Engineer: Which surface of the target, a DUF4878 domain-containing protein from Chitinophaga, does this antibody Fv cover? Here are the sequences, numbered sequentially along each chain.

Target: MKYLILFCFTLLVTNCDAQTSPVNVVKEYLSAIDSFDYVKAKKLLILNDNNLKSLQNIKKASDSMTPSKRAKYLSNKKVYHFKEEKVSAETAKIIATNNQGDFTVAIVFNLKKVGNKWLINDYTSDI

Starting design: VH: EVQLQQSGAELVRPGASVKLSCTASGFKYPPPSFHWVKQRPEQGLEWIGRINQLVGETRYAPKFQDKATITADTSSNTAYLQLSSLTSEDTAVYYCTRFILKNNILESYWGQGTTLTVSS VL: DIQMTQTTSSLSASLGDRVTISCRASQDDIFSLNWYQQKPDGTVKLLIYYASNLASGVPSRFSGSGSGTDYSLTISNLEQEDIATYFCQQYYENLITFGGGTKVEIK

Predicted complex (target, then binder):
């Protein structure tokens, strides 16, 4: 495995790191969202109506931020912890948690394997 | 179909305690939290607090910190609201509710309400 | 400690009127404000989330606007089924606060 990691060093991340593991897809998706990289985020989703609407809504919200609020958002790096709740050959459920001071936000991701790639089918959190 | 089914009406005396229940069913992607909301007769909605079962956290509005205790039983998908040292101020309808962000789209679900009457 | 103020507790309007309900938050909060409808039978339904997004299944005559501390709900063409009490709601750092409600009656 070390030799494959060295071989996959290039700037092209998607085929070597992100989409061969469901937890890595979730990590890369959250990283992309948190850095306003919606082109990258879109590549990690199954392109169904709900995911496209969700991405549009997220982009709309980020576009309405003032430059000051956007800069603060980028400077506050989020730390996620991941749990593989269920992982099979074709589907996966990953729970991502983020501690925000004295409370914790939880997001449940459901993924499907499409060909040899894991893609996010849907995700749910609460208030 | 999604349901939040609440326990039946309660008639209790001042000074007693009561425990109300809310059972969830039919959620395809169940959120981990239950919320409780109070509504006195002819008055507005007041958020009491929530329990998040996934992370084991409860949070209360300051007004209810010493009045309410929220618990849950994951195996039966049931949340509970215990109210202590009851007074006439506790006479109200109590709602349980859940809030879901499904692909960042907000949905809310409300139980039918439980009427609590505190009467001497 | 967040307070939500709806200064109008009750209003009467005619069918077809444009009705605007106001809500003021005690603290600045962007895109966290929601609007709920409670029918006379007690049924509660989400209308607007994040200040201006229409919830699923809600008629397009409902709209929300505002930012910072000042928000409003507008019913562009009041209908009989719109007899209800309307609540604004904010969440901030996992605390939820409702406004006092505005009861809408048909005159």
């Amino acid at each position: 495995m070390k030799y494959l990691i060295l071989f996959c060093f290039t700037l092209l991340v998607t085929n070597c790191d992100a989409q061969t593991s469901p937890v890595n897809v979730v990590k890369e998706y959250l990283s992309a969202i948190d850095s306003f990289d919606y082109v990258k985020a879109k590549k990690l989703l199954i392109l169904n109506d709900n995911n496209l609407k969700s991405l549009q809504n997220i982009k709309k919200a980020s576009d309405s931020m003032t430059p000051s609020k956007r800069a603060k958002y980028l400077s506050n790096k989020k730390v996620y912890h991941f749990k593989e709740e269920k992982v099979s050959a074709e589907t996966a459920k990953i729970i991502a948690t983020n501690n925000q001071g004295d409370f914790t936000v939880a997001i449940v991701f459901n993924l499907k394997k499409v060909g040899n790639k894991w893609l996010i089918n849907d995700y749910t959190s609460d208030i | 179909e999604v349901q939040l089914q609440q326990s039946g009406a309660e008639l209790v005396r001042p000074g007693a305690s009561v425990k109300l229940s809310c059972t969830a069913s039919g959620f395809k992607y169940p959120p981990p939290s239950f919320h409780w909301v109070k509504q006195r007769p002819e008055q507005g909605l007041e958020w009491i607090g929530r329990i998040n079962q996934l992370v084991g956290e409860t949070r209360y509005a300051p007004k209810f910190q010493d009045k309410a205790t929220i618990t849950a039983d994951t195996s039966s998908n049931t949340a509970y609201l215990q109210l202590s040292s009851l007074t006439s101020e506790d006479t109200a309808v109590y709602y349980c509710t859940r809030f879901i962000l499904k692909n960042n789209i907000l949905e809310s679900y409300w139980g039918q309400g439980t009427t609590l009457t505190v009467s001497s | 400690d967040i307070q939500m103020t709806q200064t109008t507790s009750s209003l009467s309007a005619s069918l077809g009127d444009r009705v605007t309900i106001s809500c003021r938050a005690s603290q600045d909060d962007i895109f966290s404000l929601n609007w709920y409808q409670q029918k006379p039978d007690g049924t509660v339904k989400l209308l607007i989330y994040y200040a201006s997004n229409l919830a699923s299944g809600v008629p397009s005559r409902f709209s929300g606007s505002g930012s910072g501390t000042d928000y409003s709900l507008t019913i562009s063409n009041l209908e009989q089924e719109d007899i209800a009490t309307y609540f604004c709601q904010q969440y901030y750092e996992n605390l939820i606060t409702f406004g006092g409600g505005t009861k809408v009656e048909i005159k």

Analyst: It covers the strand running from Asp122 toward the terminal Ile127, nearby strand and loop residues around Phe103 and Thr104, and a helix carrying Asn50 and Ser54. Every structure and effect here is computed, with effects drawn from comparing modelled interfaces, and nothing is measured. Each mutant is compared with the baseline, the best design so far.

Engineer: Does heavy-chain F99V, in CDR-H3, reduce binding?

Analyst: Yes, it is predicted to. Valine still touches target Ile127, but it is much smaller than phenylalanine and may fill that space less well. Heavy-chain Lys102 also loses its salt bridge to target Asp122. The starting design remains the baseline.

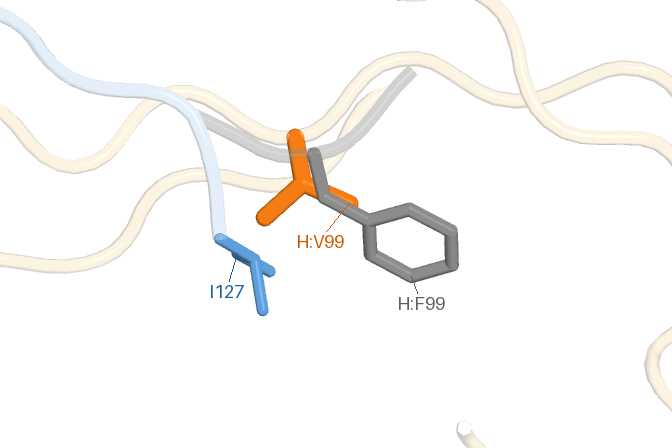
Heavy-chain F99V beside target Ile127, with the old side chain gray, the new one orange and the target's residues blue. Each close-up shows one of several predicted models, with close polar atoms joined by dashes; only those that persist from model to model count as bonds in the text.

Engineer: Could heavy-chain L54F, F99Y and N103D with light-chain N94D boost binding?

Analyst: No, predicted binding falls sharply, and the model cannot place the antibody reliably. In the baseline, heavy-chain Asn103 lies against target Asp122 and hydrogen-bonds to Asn51, Ser54 and Tyr123. An aspartate there might be repelled by Asp122, but the other mutations also alter residues touching the target, so the cause stays open.

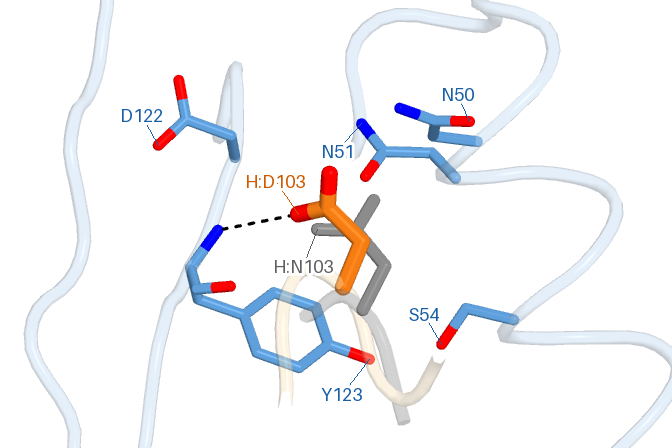
Heavy-chain N103D with target Asn50, Asn51, Ser54, Asp122 and Tyr123.

Engineer: Assuming heavy-chain Y29L and L101R with light-chain Y91H were built, would it beat the baseline?

Analyst: Probably not; they are predicted to be about even. Heavy-chain Arg101 keeps the backbone pairing with target Ser125 and adds a hydrogen bond to the Asp126 backbone. It and light-chain His91 both still meet target Ile127, while heavy-chain Leu29 gives up the tyrosine's contact with Thr124. Gains and losses may cancel, and nothing carries forward.

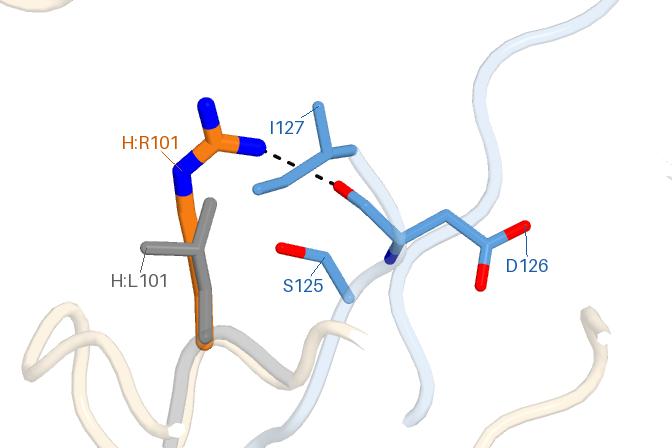
Heavy-chain L101R with target Ser125, Asp126 and Ile127.

Engineer: Does heavy-chain E57L and N103F with light-chain E93G show enhanced affinity?

Analyst: No, predicted affinity is greatly diminished, with no trustworthy bound arrangement. Leucine cannot make the side-chain hydrogen bonds that heavy-chain Glu57, in CDR-H2, forms with target Thr104. Phenylalanine at heavy-chain 103 may be too bulky for the polar space between helix and strand. Light-chain Glu93 only grazes the target in the baseline, but no mutation is isolated.

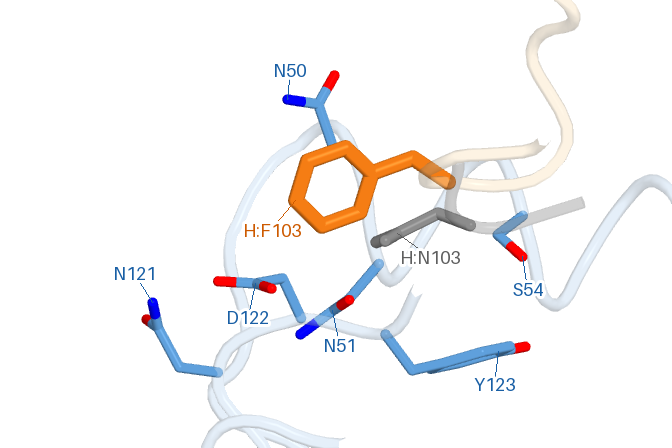
Heavy-chain N103F with target Asn50, Asn51, Ser54, Asn121, Asp122 and Tyr123.

Engineer: Do heavy-chain F99L, K102H and N103S with light-chain S32Y reduce binding?

Analyst: No, predicted binding holds, and the baseline stays. Heavy-chain Ser103 preserves the hydrogen bonds to target Asn51, Ser54 and Tyr123, suggesting a small neutral residue fits. Heavy-chain His102 trades the salt bridge with target Asp122 for a hydrogen bond, and Leu99 only brushes Ile127. Light-chain position 32 makes no lasting contact either way.

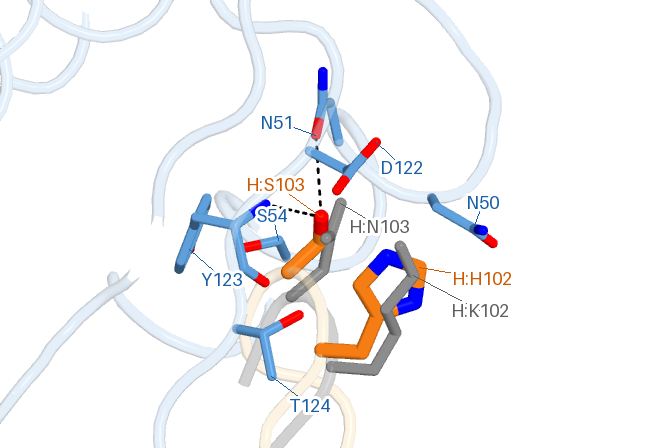
Heavy-chain N103S and K102H with target Asn50, Asn51, Ser54, Asp122, Tyr123 and Thr124.

Engineer: Could heavy-chain S33A, in CDR-H1, boost binding?

Analyst: Yes, it likely does in the model, and this mutant becomes the baseline. Alanine gives up the hydroxyl's hydrogen bond to target Asp126 but keeps the backbone one. Heavy-chain Phe99 gains a backbone pairing with target Ile127, so the smaller side chain may let the target's tail settle better. The salt bridge from heavy-chain Lys102 to target Asp122 disappears, suggesting it is dispensable.

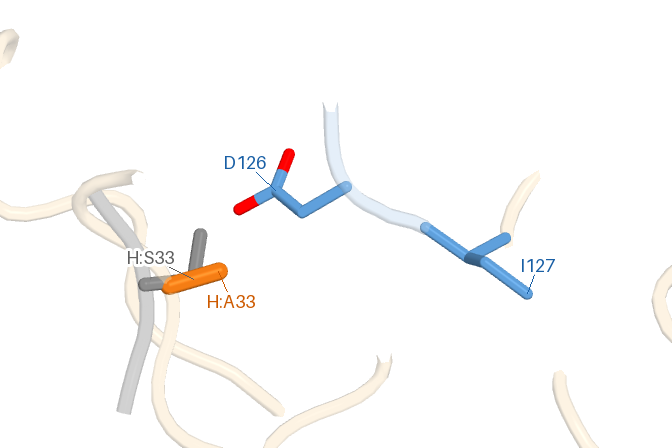
Heavy-chain S33A with target Asp126 and Ile127.

Engineer: Would heavy-chain P32I with light-chain S52D and N94L beat that baseline?

Analyst: Probably not; the prediction is about level, so the baseline stands. Unlike proline, heavy-chain Ile32 has a backbone NH to donate, and it hydrogen-bonds to target Asp126. Light-chain Asp52, in CDR-L2, turns a hydrogen bond with target Lys60 into a salt bridge, and Leu94 reaches Ile127 as well as Phe103. Heavy-chain Pro31 and Ile105 lose contacts, perhaps offsetting these gains.

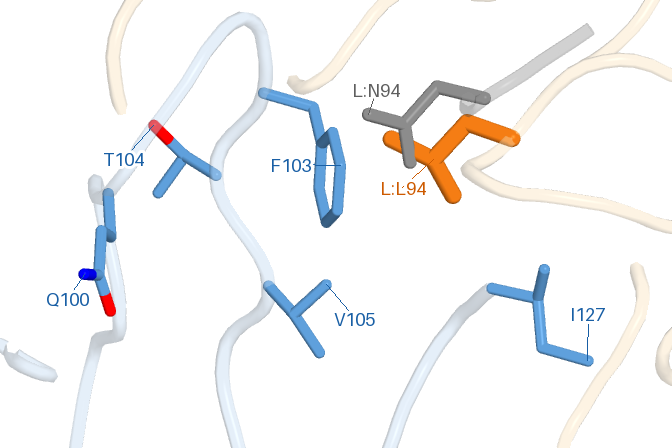
Light-chain N94L with target Gln100, Phe103, Thr104, Val105 and Ile127.

Engineer: Does heavy-chain E57Y and L101R with light-chain Y49M and S52N show enhanced affinity?

Analyst: No, computed affinity is far lower. Heavy-chain Tyr57 loses the glutamate's hydrogen bonds to target Thr104, and the light-chain framework residue Met49 loses the tyrosine's bond to Asn57. Heavy-chain Arg101 still pairs with target Ser125, and light-chain Asn52 still bonds to Lys60, so positions 57 and 49 are the likelier causes.

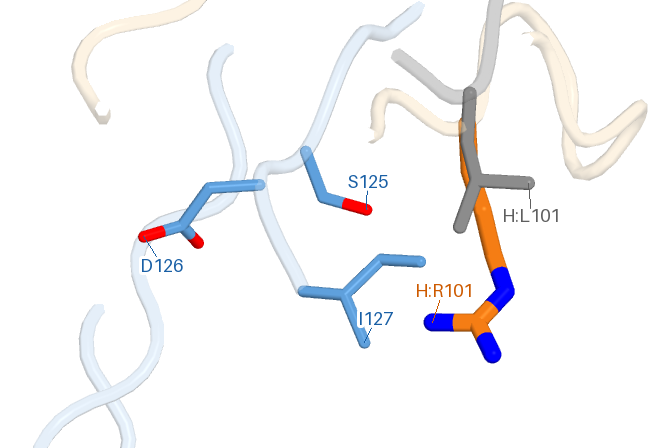
Heavy-chain L101R near target Ser125, Asp126 and Ile127.

Engineer: Does light-chain N94L alone, in CDR-L3, reduce binding?

Analyst: Yes, and the predicted drop is large. The leucine extends the contact from target Phe103 to Val105 and Ile127, yet heavy-chain Ala33 loses its bond to Asp126 and heavy-chain Asn52 its bond to Thr104. It may shift the target in this background, though the earlier mutant containing it holds level.

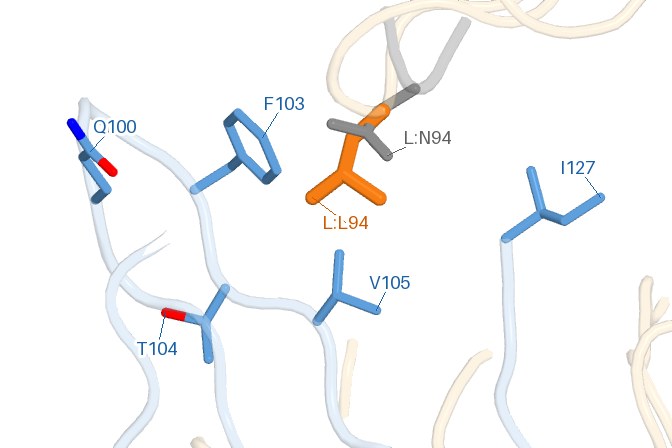
Light-chain N94L alone, with target Gln100, Phe103, Thr104, Val105 and Ile127.

Engineer: Could heavy-chain E57K and F99P with light-chain Y49N boost binding?

Analyst: No, it likely reduces binding in the model. Heavy-chain Lys57 reverses the charge and loses the hydrogen bonds to target Thr104. Heavy-chain Pro99 still touches target Ile127 but, lacking a backbone NH, no longer pairs with it. Light-chain Asn49 loses the bond to target Asn57. Any of these could contribute.

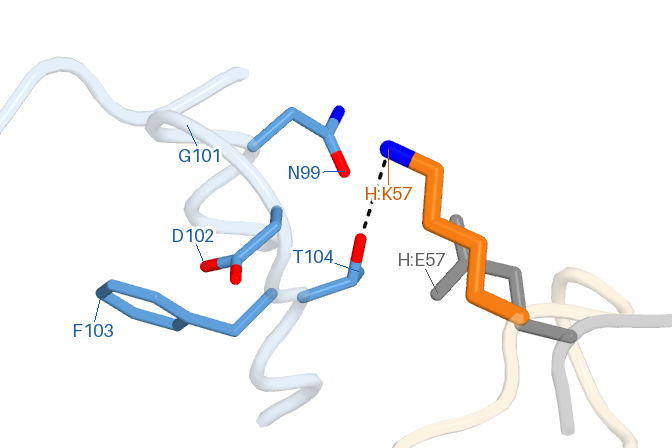
Heavy-chain E57K with target Asn99, Gly101, Asp102, Phe103 and Thr104.

Engineer: If heavy-chain A33L, H35N and E57Y were built, would it beat the baseline?

Analyst: Probably not; it is predicted to fall short. Heavy-chain Leu33 adds contact with target Phe103, Asp126 and Ile127. However, heavy-chain Asn35 loses the histidine's hydrogen bond to the Ile127 backbone, and Tyr57 again lacks the bonds to target Thr104. Extra nonpolar contact seemingly does not make up for them.

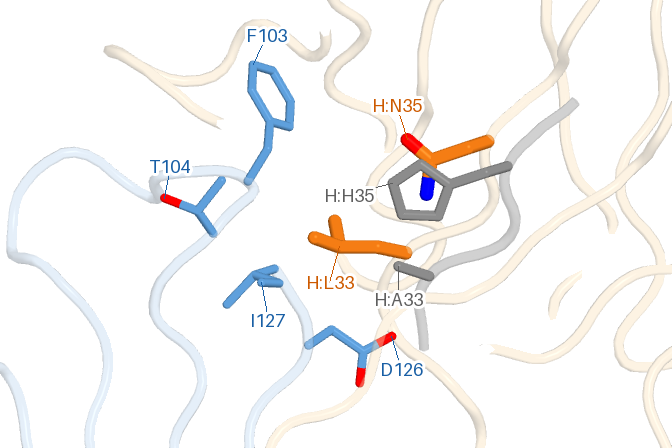
Heavy-chain A33L and H35N with target Phe103, Thr104, Asp126 and Ile127.

Engineer: Does heavy-chain Y29H, P32I and N52D with light-chain S52D show enhanced affinity?

Analyst: Yes, predicted affinity is enhanced, and this becomes the baseline. Heavy-chain Ile32 bonds through its backbone to target Asp126, heavy-chain Arg98 gains a salt bridge to that aspartate, and light-chain Asp52 pairs with target Lys60. Heavy-chain His29 and Asp52 touch the target more lightly than the residues they replace. The same gains appear in the level mutant with light-chain N94L, so contacts alone don't settle the credit.

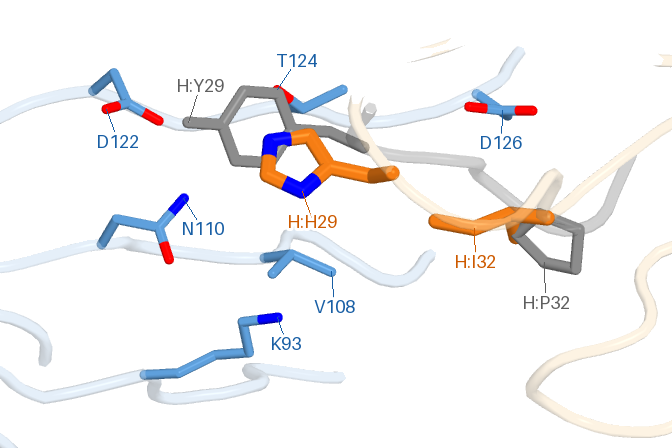
Heavy-chain Y29H and P32I with target Lys93, Val108, Asn110, Asp122, Thr124 and Asp126.

Engineer: Do heavy-chain F99L and N103G with light-chain E93S reduce binding?

Analyst: No, they increase predicted binding, and all carry forward. Heavy-chain Gly103 sheds the side-chain contacts but keeps its backbone pairing with target Tyr123. Its neighbors Lys102 and Asn104 gain backbone hydrogen bonds to the target helix at Asn50 and Ser54, perhaps because glycine lets the loop approach more closely. Heavy-chain Leu99 keeps its hold on target Ile127, and light-chain Ser93 now meets Phe103. The gain belongs to the combination.

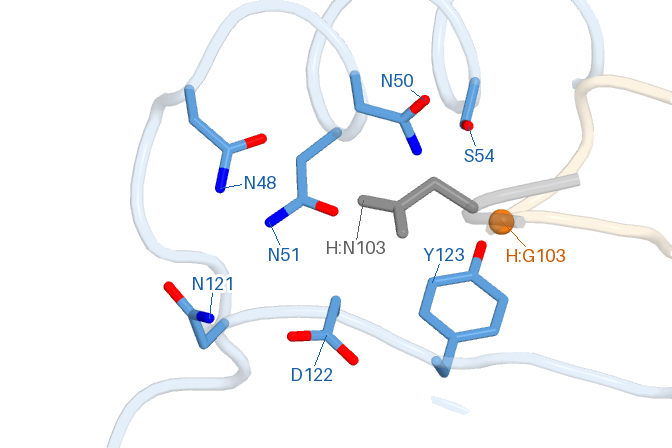
Heavy-chain N103G with target Asn48, Asn50, Asn51, Ser54, Asn121, Asp122 and Tyr123.

Engineer: Could heavy-chain V55I with light-chain N94L and I96F boost binding?

Analyst: No, modelled binding likely stays level, and the baseline is kept. Heavy-chain Ile55, in CDR-H2, reaches target Ala106 as well as Thr104. Light-chain Leu94 adds contact with target Ile127 and Phe96 grazes it, while heavy-chain Leu106 loses it. The bulkier residues may simply be trading places around Ile127.

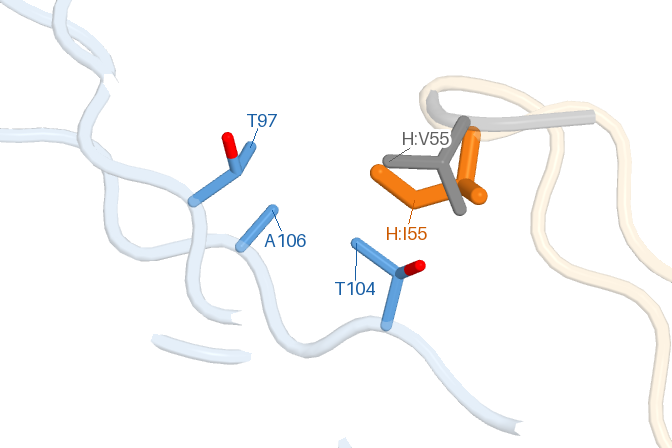
Heavy-chain V55I with target Thr97, Thr104 and Ala106.

Engineer: Would light-chain N94L alone beat this baseline?

Analyst: Probably not; they are predicted to be even. Leucine rests against target Phe103 just as asparagine does. Its earlier large penalty is absent, so the effect appears to depend on the surrounding sequence.

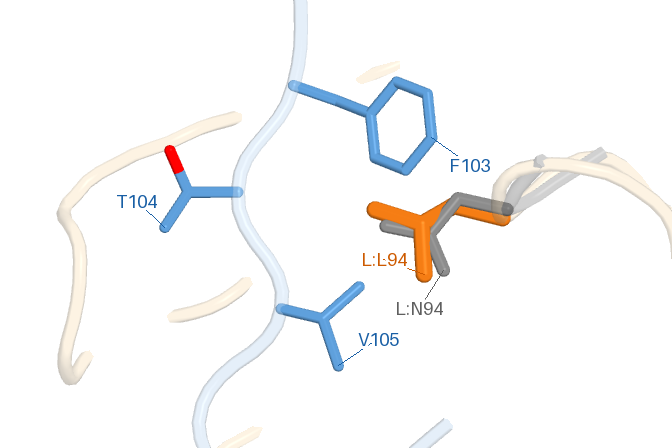
Light-chain N94L with target Phe103, Thr104 and Val105.

Engineer: Which design comes out best overall?

Analyst: The one with heavy-chain Y29H, P32I, S33A, N52D, F99L and N103G, plus light-chain S52D and E93S. It is predicted to bind far better than the start, with a confidently modelled interface.

Final design: VH: EVQLQQSGAELVRPGASVKLSCTASGFKHPPIAFHWVKQRPEQGLEWIGRIDQLVGETRYAPKFQDKATITADTSSNTAYLQLSSLTSEDTAVYYCTRLILKGNILESYWGQGTTLTVSS VL: DIQMTQTTSSLSASLGDRVTISCRASQDDIFSLNWYQQKPDGTVKLLIYYADNLASGVPSRFSGSGSGTDYSLTISNLEQEDIATYFCQQYYSNLITFGGGTKVEIK

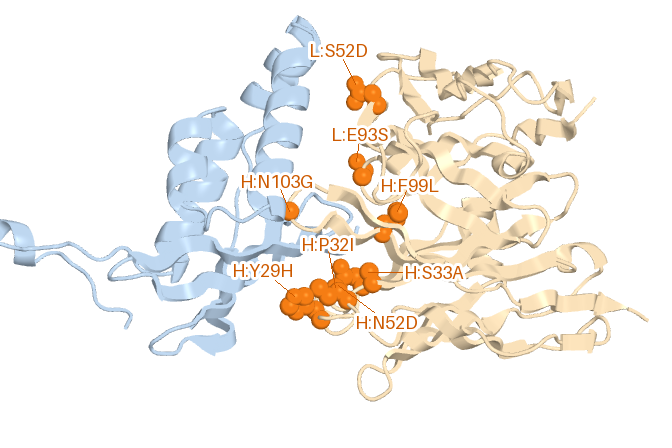
The whole final complex, with the target pale blue, the binder pale orange and side chains that differ from the start as orange spheres.

Engineer: What does this target want from a binder?

Analyst: The predictions favor a close grip on its tail. Heavy-chain 99, 101 and 103 pair backbone to backbone with target Ile127, Ser125 and Tyr123, with leucine or phenylalanine at 99 and a small neutral residue at 103. Target Asp126 takes backbone bonds from heavy-chain Ile32 and a small Ala33, plus a salt bridge from Arg98. Polar partners worth keeping are heavy-chain His35 for the target's Ile127 backbone, heavy-chain Glu57 for Thr104, light-chain Tyr49 for Asn57 and light-chain Asp52 for Lys60.

The predictions disfavor valine at heavy-chain 99, and light-chain Leu94 brings no gain. On evidence from combined mutations only, they also argue against replacing heavy-chain Glu57, proline at heavy-chain 99, and bulk or negative charge at heavy-chain 103.